# Fitting a minibinder to a phage-related protein

One phenylalanine stands out on the target, a phage-related protein from Pseudomonadota. It belongs to a small nonpolar patch on a surface otherwise rich in arginine and lysine, and a helical minibinder of 78 residues lies across both. Every structure and binding verdict here is computed, and none has been checked by experiment.

Target sequence: MKERPILFSAPMVRALLDGSKTQTRRVVKPQPPSGWDRTCWFSAPVWGWTAQDEPSQTWHKARCPYGQPGDHIWAKETFFAYGRWEMRYSERKGRDERHFVDMTIDCDRAYQYAADNPDIPPATRGSVQPGWYKRPAIFMPRIASRIQLEITCVRVERLIDISEQDAKDEGIFEFSKNGLIDYVKGNVWETANEFSPNCFTGIYALLWESINGPGSWSANPWVWVVEFRRISE

Starting binder: SEEEESEELDAAFKALLEQITPAELYRILKEDLEDADEDEVEDFSDEFPDRFEDADEESKEFVLNAYEDAVAAWRASQ

Here is the predicted structure of the unmutated complex.
Amino acid sequence: MKERPILFSAPMVRALLDGSKTQTRRVVKPQPPSGWDRTCWFSAPVWGWTAQDEPSQTWHKARCPYGQPGDHIWAKETFFAYGRWEMRYSERKGRDERHFVDMTIDCDRAYQYAADNPDIPPATRGSVQPGWYKRPAIFMPRIASRIQLEITCVRVERLIDISEQDAKDEGIFEFSKNGLIDYVKGNVWETANEFSPNCFTGIYALLWESINGPGSWSANPWVWVVEFRRISE
Amino acid sequence: SEEEESEELDAAFKALLEQITPAELYRILKEDLEDADEDEVEDFSDEFPDRFEDADEESKEFVLNAYEDAVAAWRASQ
Repeated sequence: MKERPILFSAPMVRALLDGSKTQTRRVVKPQPPSGWDRTCWFSAPVWGWTAQDEPSQTWHKARCPYGQPGDHIWAKETFFAYGRWEMRYSERKGRDERHFVDMTIDCDRAYQYAADNPDIPPATRGSVQPGWYKRPAIFMPRIASRIQLEITCVRVERLIDISEQDAKDEGIFEFSKNGLIDYVKGNVWETANEFSPNCFTGIYALLWESINGPGSWSANPWVWVVEFRRISE
Repeated sequence: SEEEESEELDAAFKALLEQITPAELYRILKEDLEDADEDEVEDFSDEFPDRFEDADEESKEFVLNAYEDAVAAWRASQ
């Protein structure tokens, strides 16, 4: 069993916590050549692509960066840590720089998370007293992560081949709560509400483009589909 | 220990670089900057380059470009 990080936005974190999100799709890097549609699981976690009608054994191979069934992934999300900023001289840059000193555990506090919309008093920049500061998701330490997932299935799919049930399992209904507004910069939520309520793949396509940009759905890339269950901790 | 914690953060960061796309990173960075004030943005701007000092130049450029785009979006919203 191996354990790896994964980043989730706040609405995705809320969908994980309420149990509606049990899978995630992530672009295969690098993409196989155009027209290489025959796939094979070589050995976990390596997948291969080759030409549909090609008798050759030439394969494009990629390793799933999230792992294989039985492995764990831990969520990184925007969080708040208890601590303070300190001035430290950087010899490399030849100047004083601010460094965040995370004192959360040392002061017997628990991390807080942006997905929960916590009522945190603002910290005063420059204070020598510790306070709560918002921290970038990408810098979350493992000890701060509250969500661990066990991978139950890994496969590759063309993005547009997502089923109605898989779209539901991506946690799209969280976006009808406050999180969808953060994804809908081009009125995606309003457009989705004009579609049939049973067109979940249509809603997912709009969500995908709100994250990955215009044209990203029609590009129809190969994606890793990672299915998981939340580990109770 | 500070050394053990720092090594865990570096390893997790390197793992993320193998996974993440520019679009995914930009999206997360925008959430990180949500409701930030100018002082907080300055603190993040000082911190980000230091955390990627040992990454290869392509990775540094990709991460810093995504961060600069997120700051530009934040500044436009002020």

That phenylalanine is Phe139, and together with the target's Pro136 and Ile138 it meets the binder's third helix. The first helix rests on the target strand from Pro5 to Leu7, and the second passes the target's Ser9. Each variant changes the template, meaning the best binder so far, and is compared with it.

## Variant 1

What does S6Q/L16I/Y26H/E40Q do, with changes in all three helices?

Prediction: It strengthens binding and becomes the template.

Only binder position 16 touches the target steadily, and isoleucine keeps leucine's packing against Pro5, Ile6, Leu7 and Lys76. Elsewhere, the binder's Ile28 reaches target Phe8 and its Asp46 pairs with Arg125. A subtly better fit is plausible, but no single change can take the credit.

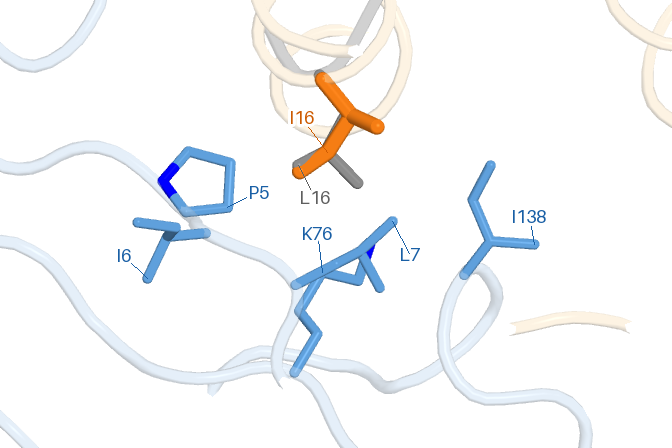
L16I beside target Pro5, Ile6, Leu7 and Lys76, with the old side chain gray, the new one orange and target residues blue. Each close-up shows one of several predicted models, with close polar atoms joined by dashes; the description keeps to bonds found in a majority of the models.

## Variant 2

What follows from T21F/D43E, in a loop and the third helix?

Prediction: Binding weakens sharply, and the variant finds no reliable placement.

The template's Asp43 hydrogen-bonds to target Trp85 and forms salt bridges with Arg98 and Arg125. Glutamate keeps the charge but may overshoot these partners. Phenylalanine could also crowd the spot where Thr21 grazes the target.

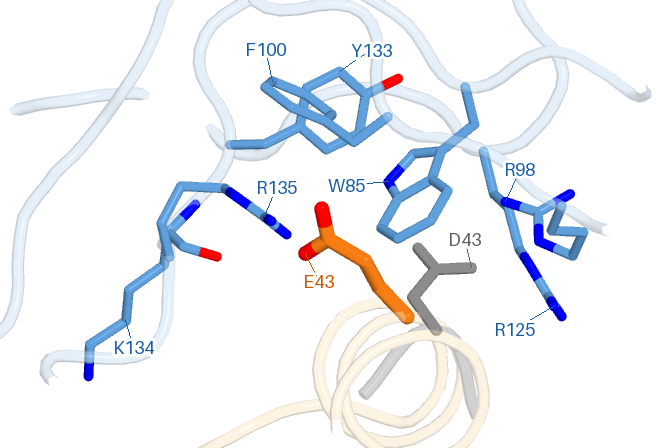
D43E, overlaid on the template's pose, near target Trp85, Arg98 and Arg125.

## Variant 3

How does E2P/E24K/I28F/E47K fare, spread over all three helices?

Prediction: Much weaker binding is expected.

The binder loses the salt bridges from Glu2 to target Arg88 and from Glu47 to Arg135, while its new Lys24 sits near the like charge of Arg26. Phe28 keeps isoleucine's partners, so the likelier problem is giving up acids on a basic surface.

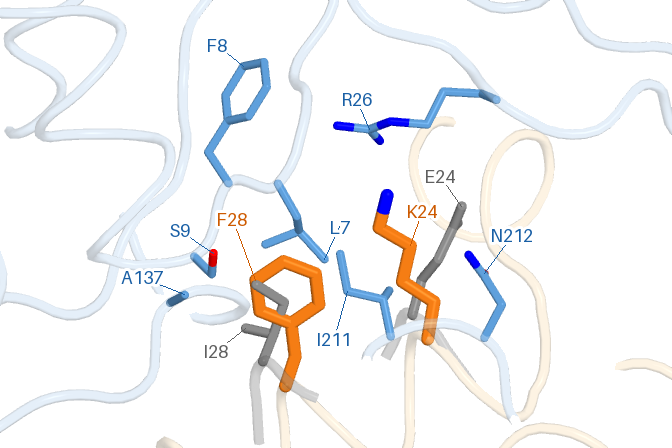
I28F and E24K near target Leu7, Phe8, Ser9 and Arg26.

## Variant 4

What about D35E/F52Y, in a loop and at the end of the third helix?

Prediction: The pair weakens binding.

Neither acid at binder position 35 has a lasting partner. Phe52 rests on target Phe139, a contact that tyrosine fails to hold, perhaps because its hydroxyl is poorly suited to the nonpolar patch.

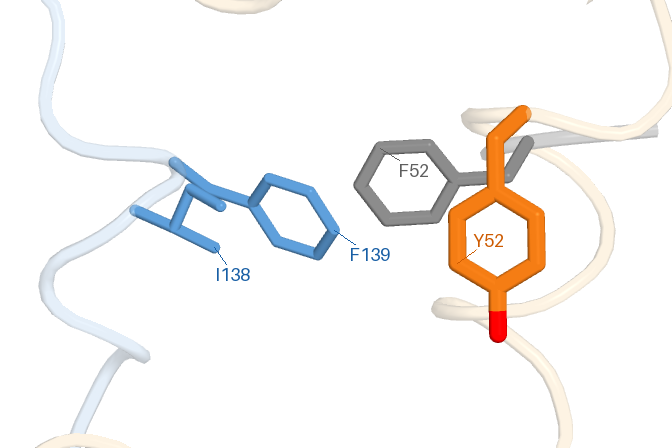
F52Y beside target Ile138 and Phe139.

## Variant 5

Where does F13N/T21F/E42Q/E47D leave the binder?

Prediction: Binding is far weaker, with no trustworthy pose.

In the template, Phe13 of the first helix covers target Ile138 and Phe139, while Glu42 and Glu47 of the third pair with Arg125 and Arg135. The changes remove that ring, neutralize one acid and shorten the other. T21F also appeared in variant 2, so it too is a suspect.

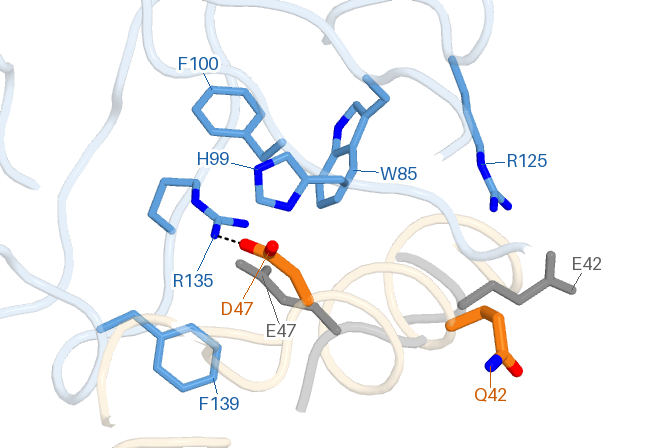
E47D and E42Q near target Trp85, Arg125, Arg135 and Phe139.

## Variant 6

What comes of L9I/I20L/E42D/D43S, two isomer swaps and two shorter side chains?

Prediction: It weakens binding considerably.

The binder's Asp42 only brushes target Arg125. Ser43 hydrogen-bonds to that arginine but cannot replace aspartate's salt bridges to it and Arg98. Leu20 preserves the backbone bond to target Lys29, while the first helix loses packing on Pro5, Ile6 and Ile138. Both losses may contribute.

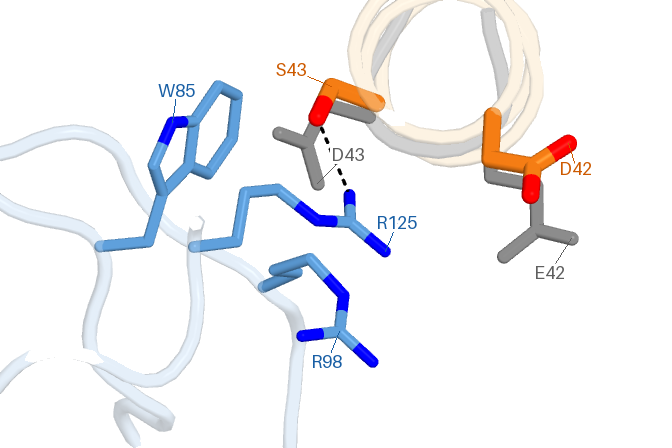
D43S and E42D beside target Trp85, Arg98 and Arg125.

## Variant 7

How does the interface respond to I16R/E18I/I20Q/F52I?

Prediction: A large loss of binding results.

The binder shifts. Arg16 abandons isoleucine's seat on the target strand, where a long cation next to Lys76 is probably unwelcome. Gln20 touches target Leu7 but loses the backbone bond to Lys29, and Ile52 no longer holds Phe139. Position 18 remains peripheral.

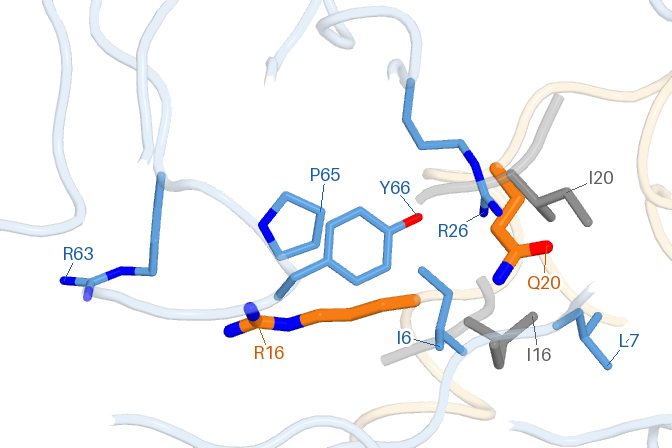
I16R and I20Q, with the template superimposed on the variant, near target Ile6, Leu7, Arg26 and Tyr66.

## Variant 8

What is the effect of A23I/F48Y, in the second and third helices?

Prediction: These changes weaken binding.

The binder's residue 23 still meets target Asn212, and residue 48 still meets Ile138 and Phe139. Its Ile28 slips off Phe8, while Glu31 gains packing on Ala10. The contacts offer no clear explanation.

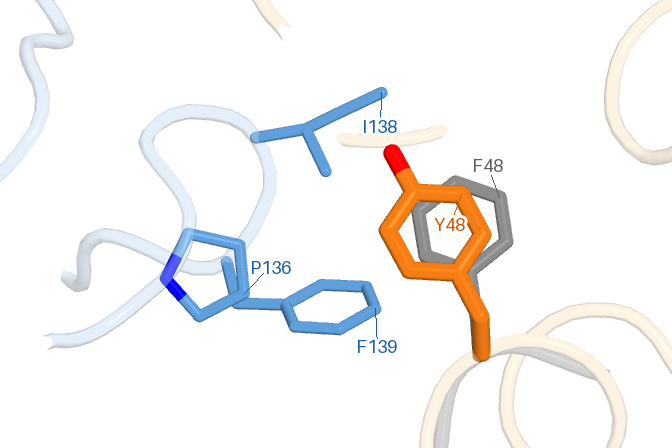
F48Y beside target Pro136, Ile138 and Phe139.

## Variant 9

What happens with D46Y/E53M, in the third helix and the loop beyond it?

Prediction: Binding is expected to weaken.

The binder's Asp46 pairs with target Arg98 and Arg125, and its Glu53 with Lys93 and Arg95. The replacements still lean on Arg98 and Lys93, but neutral side chains form no salt bridges. Charge seems to matter here beyond simple contact.

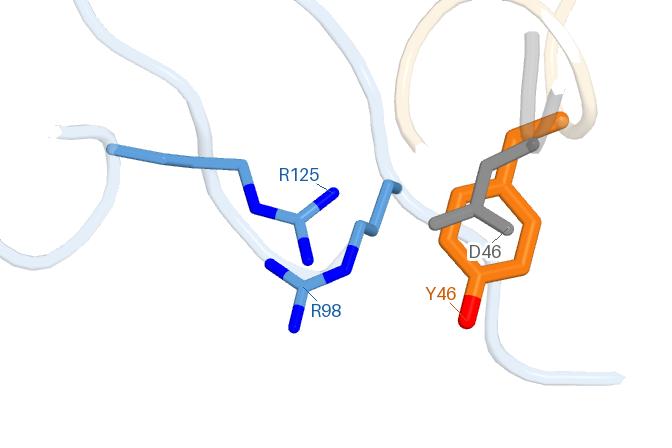
D46Y near target Arg98 and Arg125.

## Variant 10

How do the first and third helices take L17W/R51M?

Prediction: Binding weakens greatly.

Like the residues they replace, the binder's Trp17 skims target Lys29 and Met51 lies against Phe139. Its Asp43 loses the hydrogen bond to Trp85, but that hardly explains so large a drop.

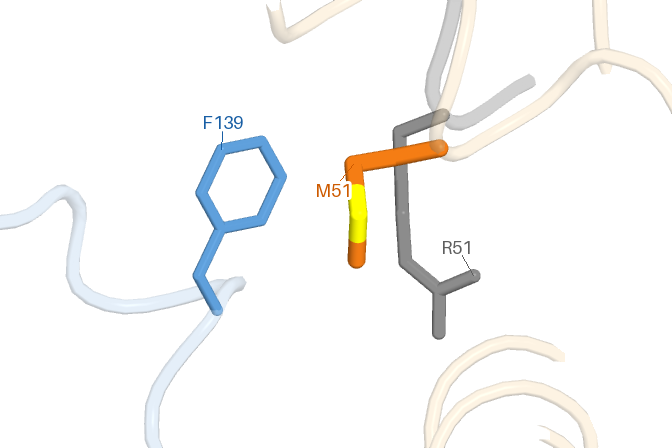
R51M beside target Phe139.

## Variant 11

What does E24M/R51Q/F52Y/E53D bring, mostly around the end of the third helix?

Prediction: The set weakens binding by a wide margin.

The binder's Met24 settles against target Arg26, and Gln51 stays on Phe139. Tyr52 again leaves Phe139, as in variant 4, and the shorter Asp53 trades Lys93 and Arg95 for Arg92. This end of the helix may be less well seated.

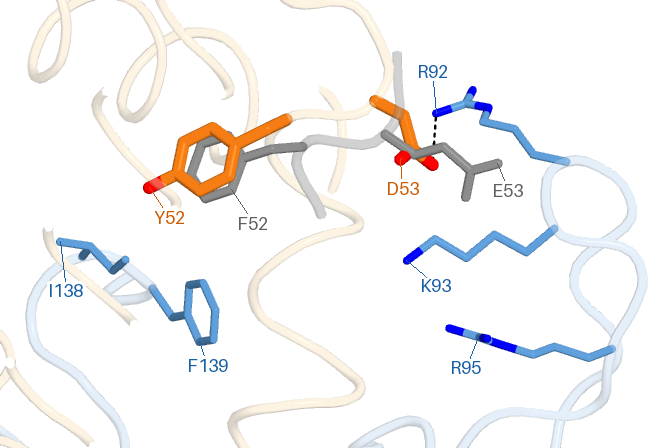
E53D and F52Y near target Arg92, Lys93, Arg95 and Phe139.

## Variant 12

How does I16E/A23Q/E42T/E47M play out across the three helices?

Prediction: Far weaker binding, without a dependable pose.

Glutamate puts a charge where the template's Ile16 packs against target Pro5, Ile6 and Leu7, which is probably costly even with Lys76 nearby. The acids serving target Arg125 and Arg135 from positions 42 and 47 disappear too, and the residue facing Asn212 grows.

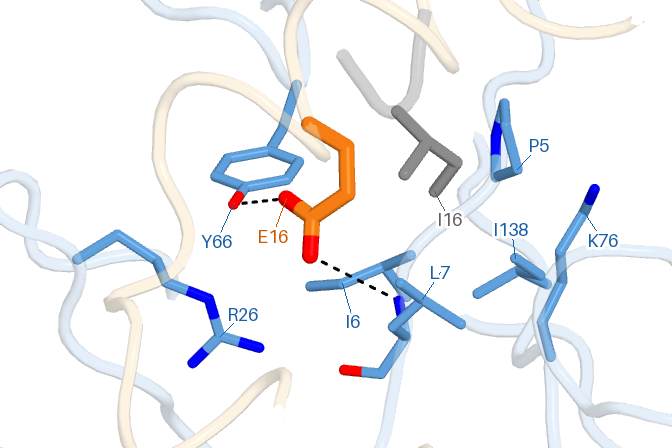
I16E near target Pro5, Ile6, Leu7 and Lys76.

## Variant 13

What results from E24A/R27H/E31I/F48Q, mainly in the second helix?

Prediction: Binding falls steeply.

The binder's Ile31 touches target Pro11 but lacks Glu31's hydrogen bonds to Ala10 and Lys134. Gln48 makes only glancing contact where phenylalanine covered Ile138 and Phe139. Position 24 stays marginal, and His27's new packing on target Ile211 apparently cannot compensate.

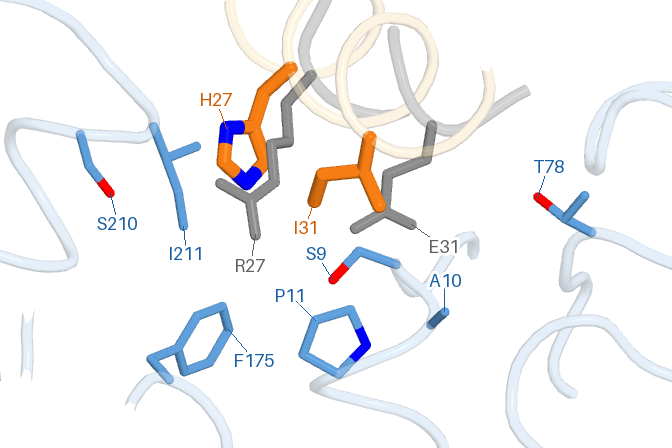
E31I and R27H near target Ser9, Ala10, Pro11 and Ile211.

## Variant 14

What does A12T/A15L do to the first helix?

Prediction: The pair strengthens binding, giving a new template.

The binder's Thr12 keeps alanine's contacts with target Pro5 and Trp74 and adds a hydrogen bond to Lys76. Leu15 offers Pro5 a larger nonpolar surface. Its Glu2 and Glu8 also gain packing on target His99 and Pro141, although Asp46 loses Arg125. Either change, or both, may seat the helix better.

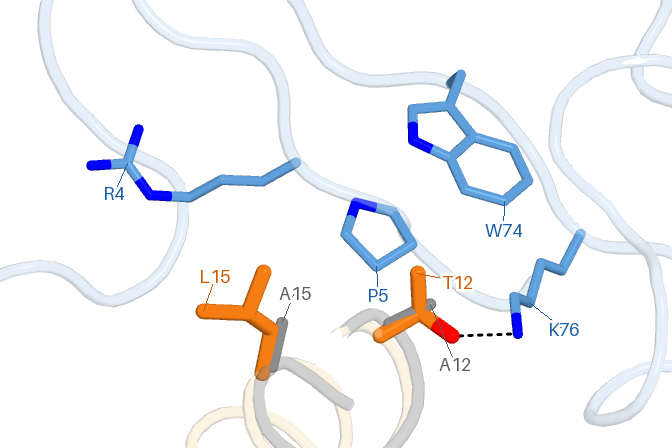
A12T and A15L beside target Pro5, Trp74 and Lys76.

## Variant 15

How does this template respond to E18Y/I20D/E31N/F44K?

Prediction: Binding weakens drastically, and no credible pose emerges.

The binder's Phe44 rests on target Lys134 and Pro136, so lysine would bring a positive charge to a basic neighborhood. Asparagine may be too short for Glu31's bond to target Ala10. The other changes flank the target's Lys29, and their share is unknown.

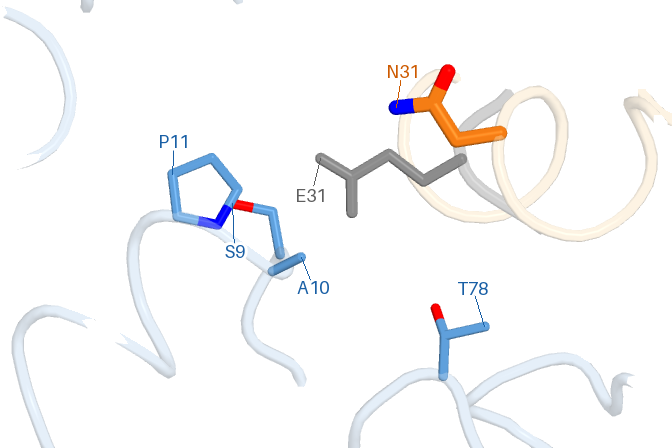
E31N near target Ser9, Ala10 and Pro11.

## Variant 16

And A23L/E24R/F44E/E53I, in the second and third helices and the following loop?

Prediction: Much weaker binding, with the placement left uncertain.

Both charges tried at binder position 44 accompany large losses, suggesting that target Pro136 prefers a nonpolar partner. However, Arg24 may also repel target Arg26, Leu23 may crowd Asn212, and Ile53 cannot form salt bridges with Lys93 and Arg95.

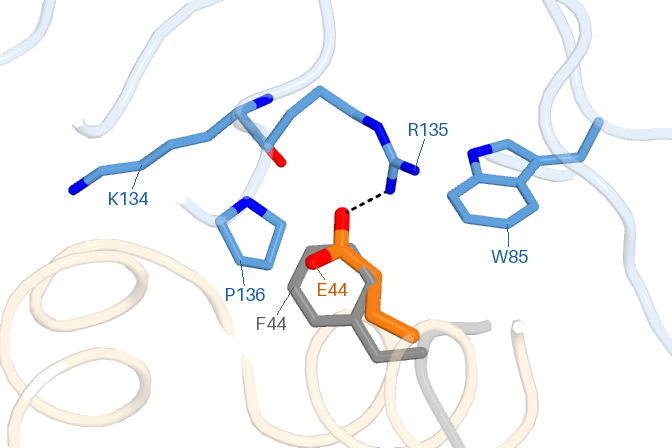
F44E near target Lys134, Arg135 and Pro136.

## Variant 17

What is the balance for Q19F/D43P/F44W/D50E, in the first and third helices?

Prediction: Overall, it weakens binding.

The binder's Phe19 adds packing on target Arg26 and Trp224, and Trp44 reaches Trp85 and Arg135. But Gln19's hydrogen bonds to the Pro5 and Pro65 backbone vanish, as do Asp43's salt bridges, and proline may strain the helix. Glu50, like aspartate, sits near target Glu97. The added packing seems not to repay the polar losses.

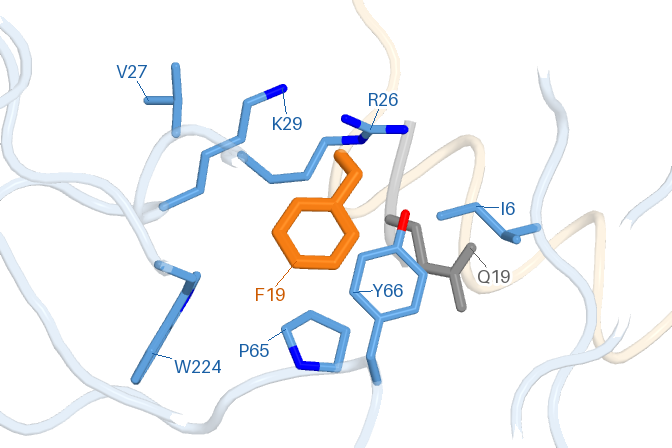
Q19F near target Arg26, Pro65, Tyr66 and Trp224.

## What this target wants

The best design is variant 14, carrying S6Q/A12T/A15L/L16I/Y26H/E40Q, and it is predicted to bind far more strongly than the starting binder.

Final binder: SEEEEQEELDATFKLILEQITPAELHRILKEDLEDADEDQVEDFSDEFPDRFEDADEESKEFVLNAYEDAVAAWRASQ

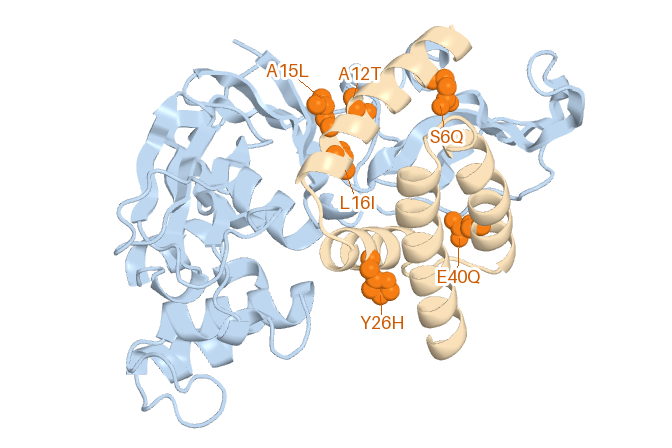
The final complex, with the target pale blue, the binder pale orange and side chains that differ from the start as orange spheres.

Because changes came in groups, preferences at single positions are inferences. Along the target strand at Pro5, the predictions favor aliphatic binder residues such as Leu15 and Ile16, flanked by hydrogen bonds from Thr12 and Gln19. In the second helix, they favor Ile28 on target Leu7 to Ser9, with Glu31 bonding to the target backbone.

Over the target's Pro136, Ile138 and Phe139, they favor phenylalanine at binder positions 44, 48 and 52. Around that patch, they favor acids of the right reach: the binder's Glu42 and Asp43 for Arg125, Asp43 also for Arg98, Glu47 for Arg135, and Glu53 for Lys93 and Arg95.

They disfavor charges at binder positions 16 and 44, polar groups at 48 and 52, a cation at 24 beside target Arg26, and exchanging salt bridges for extra bulk.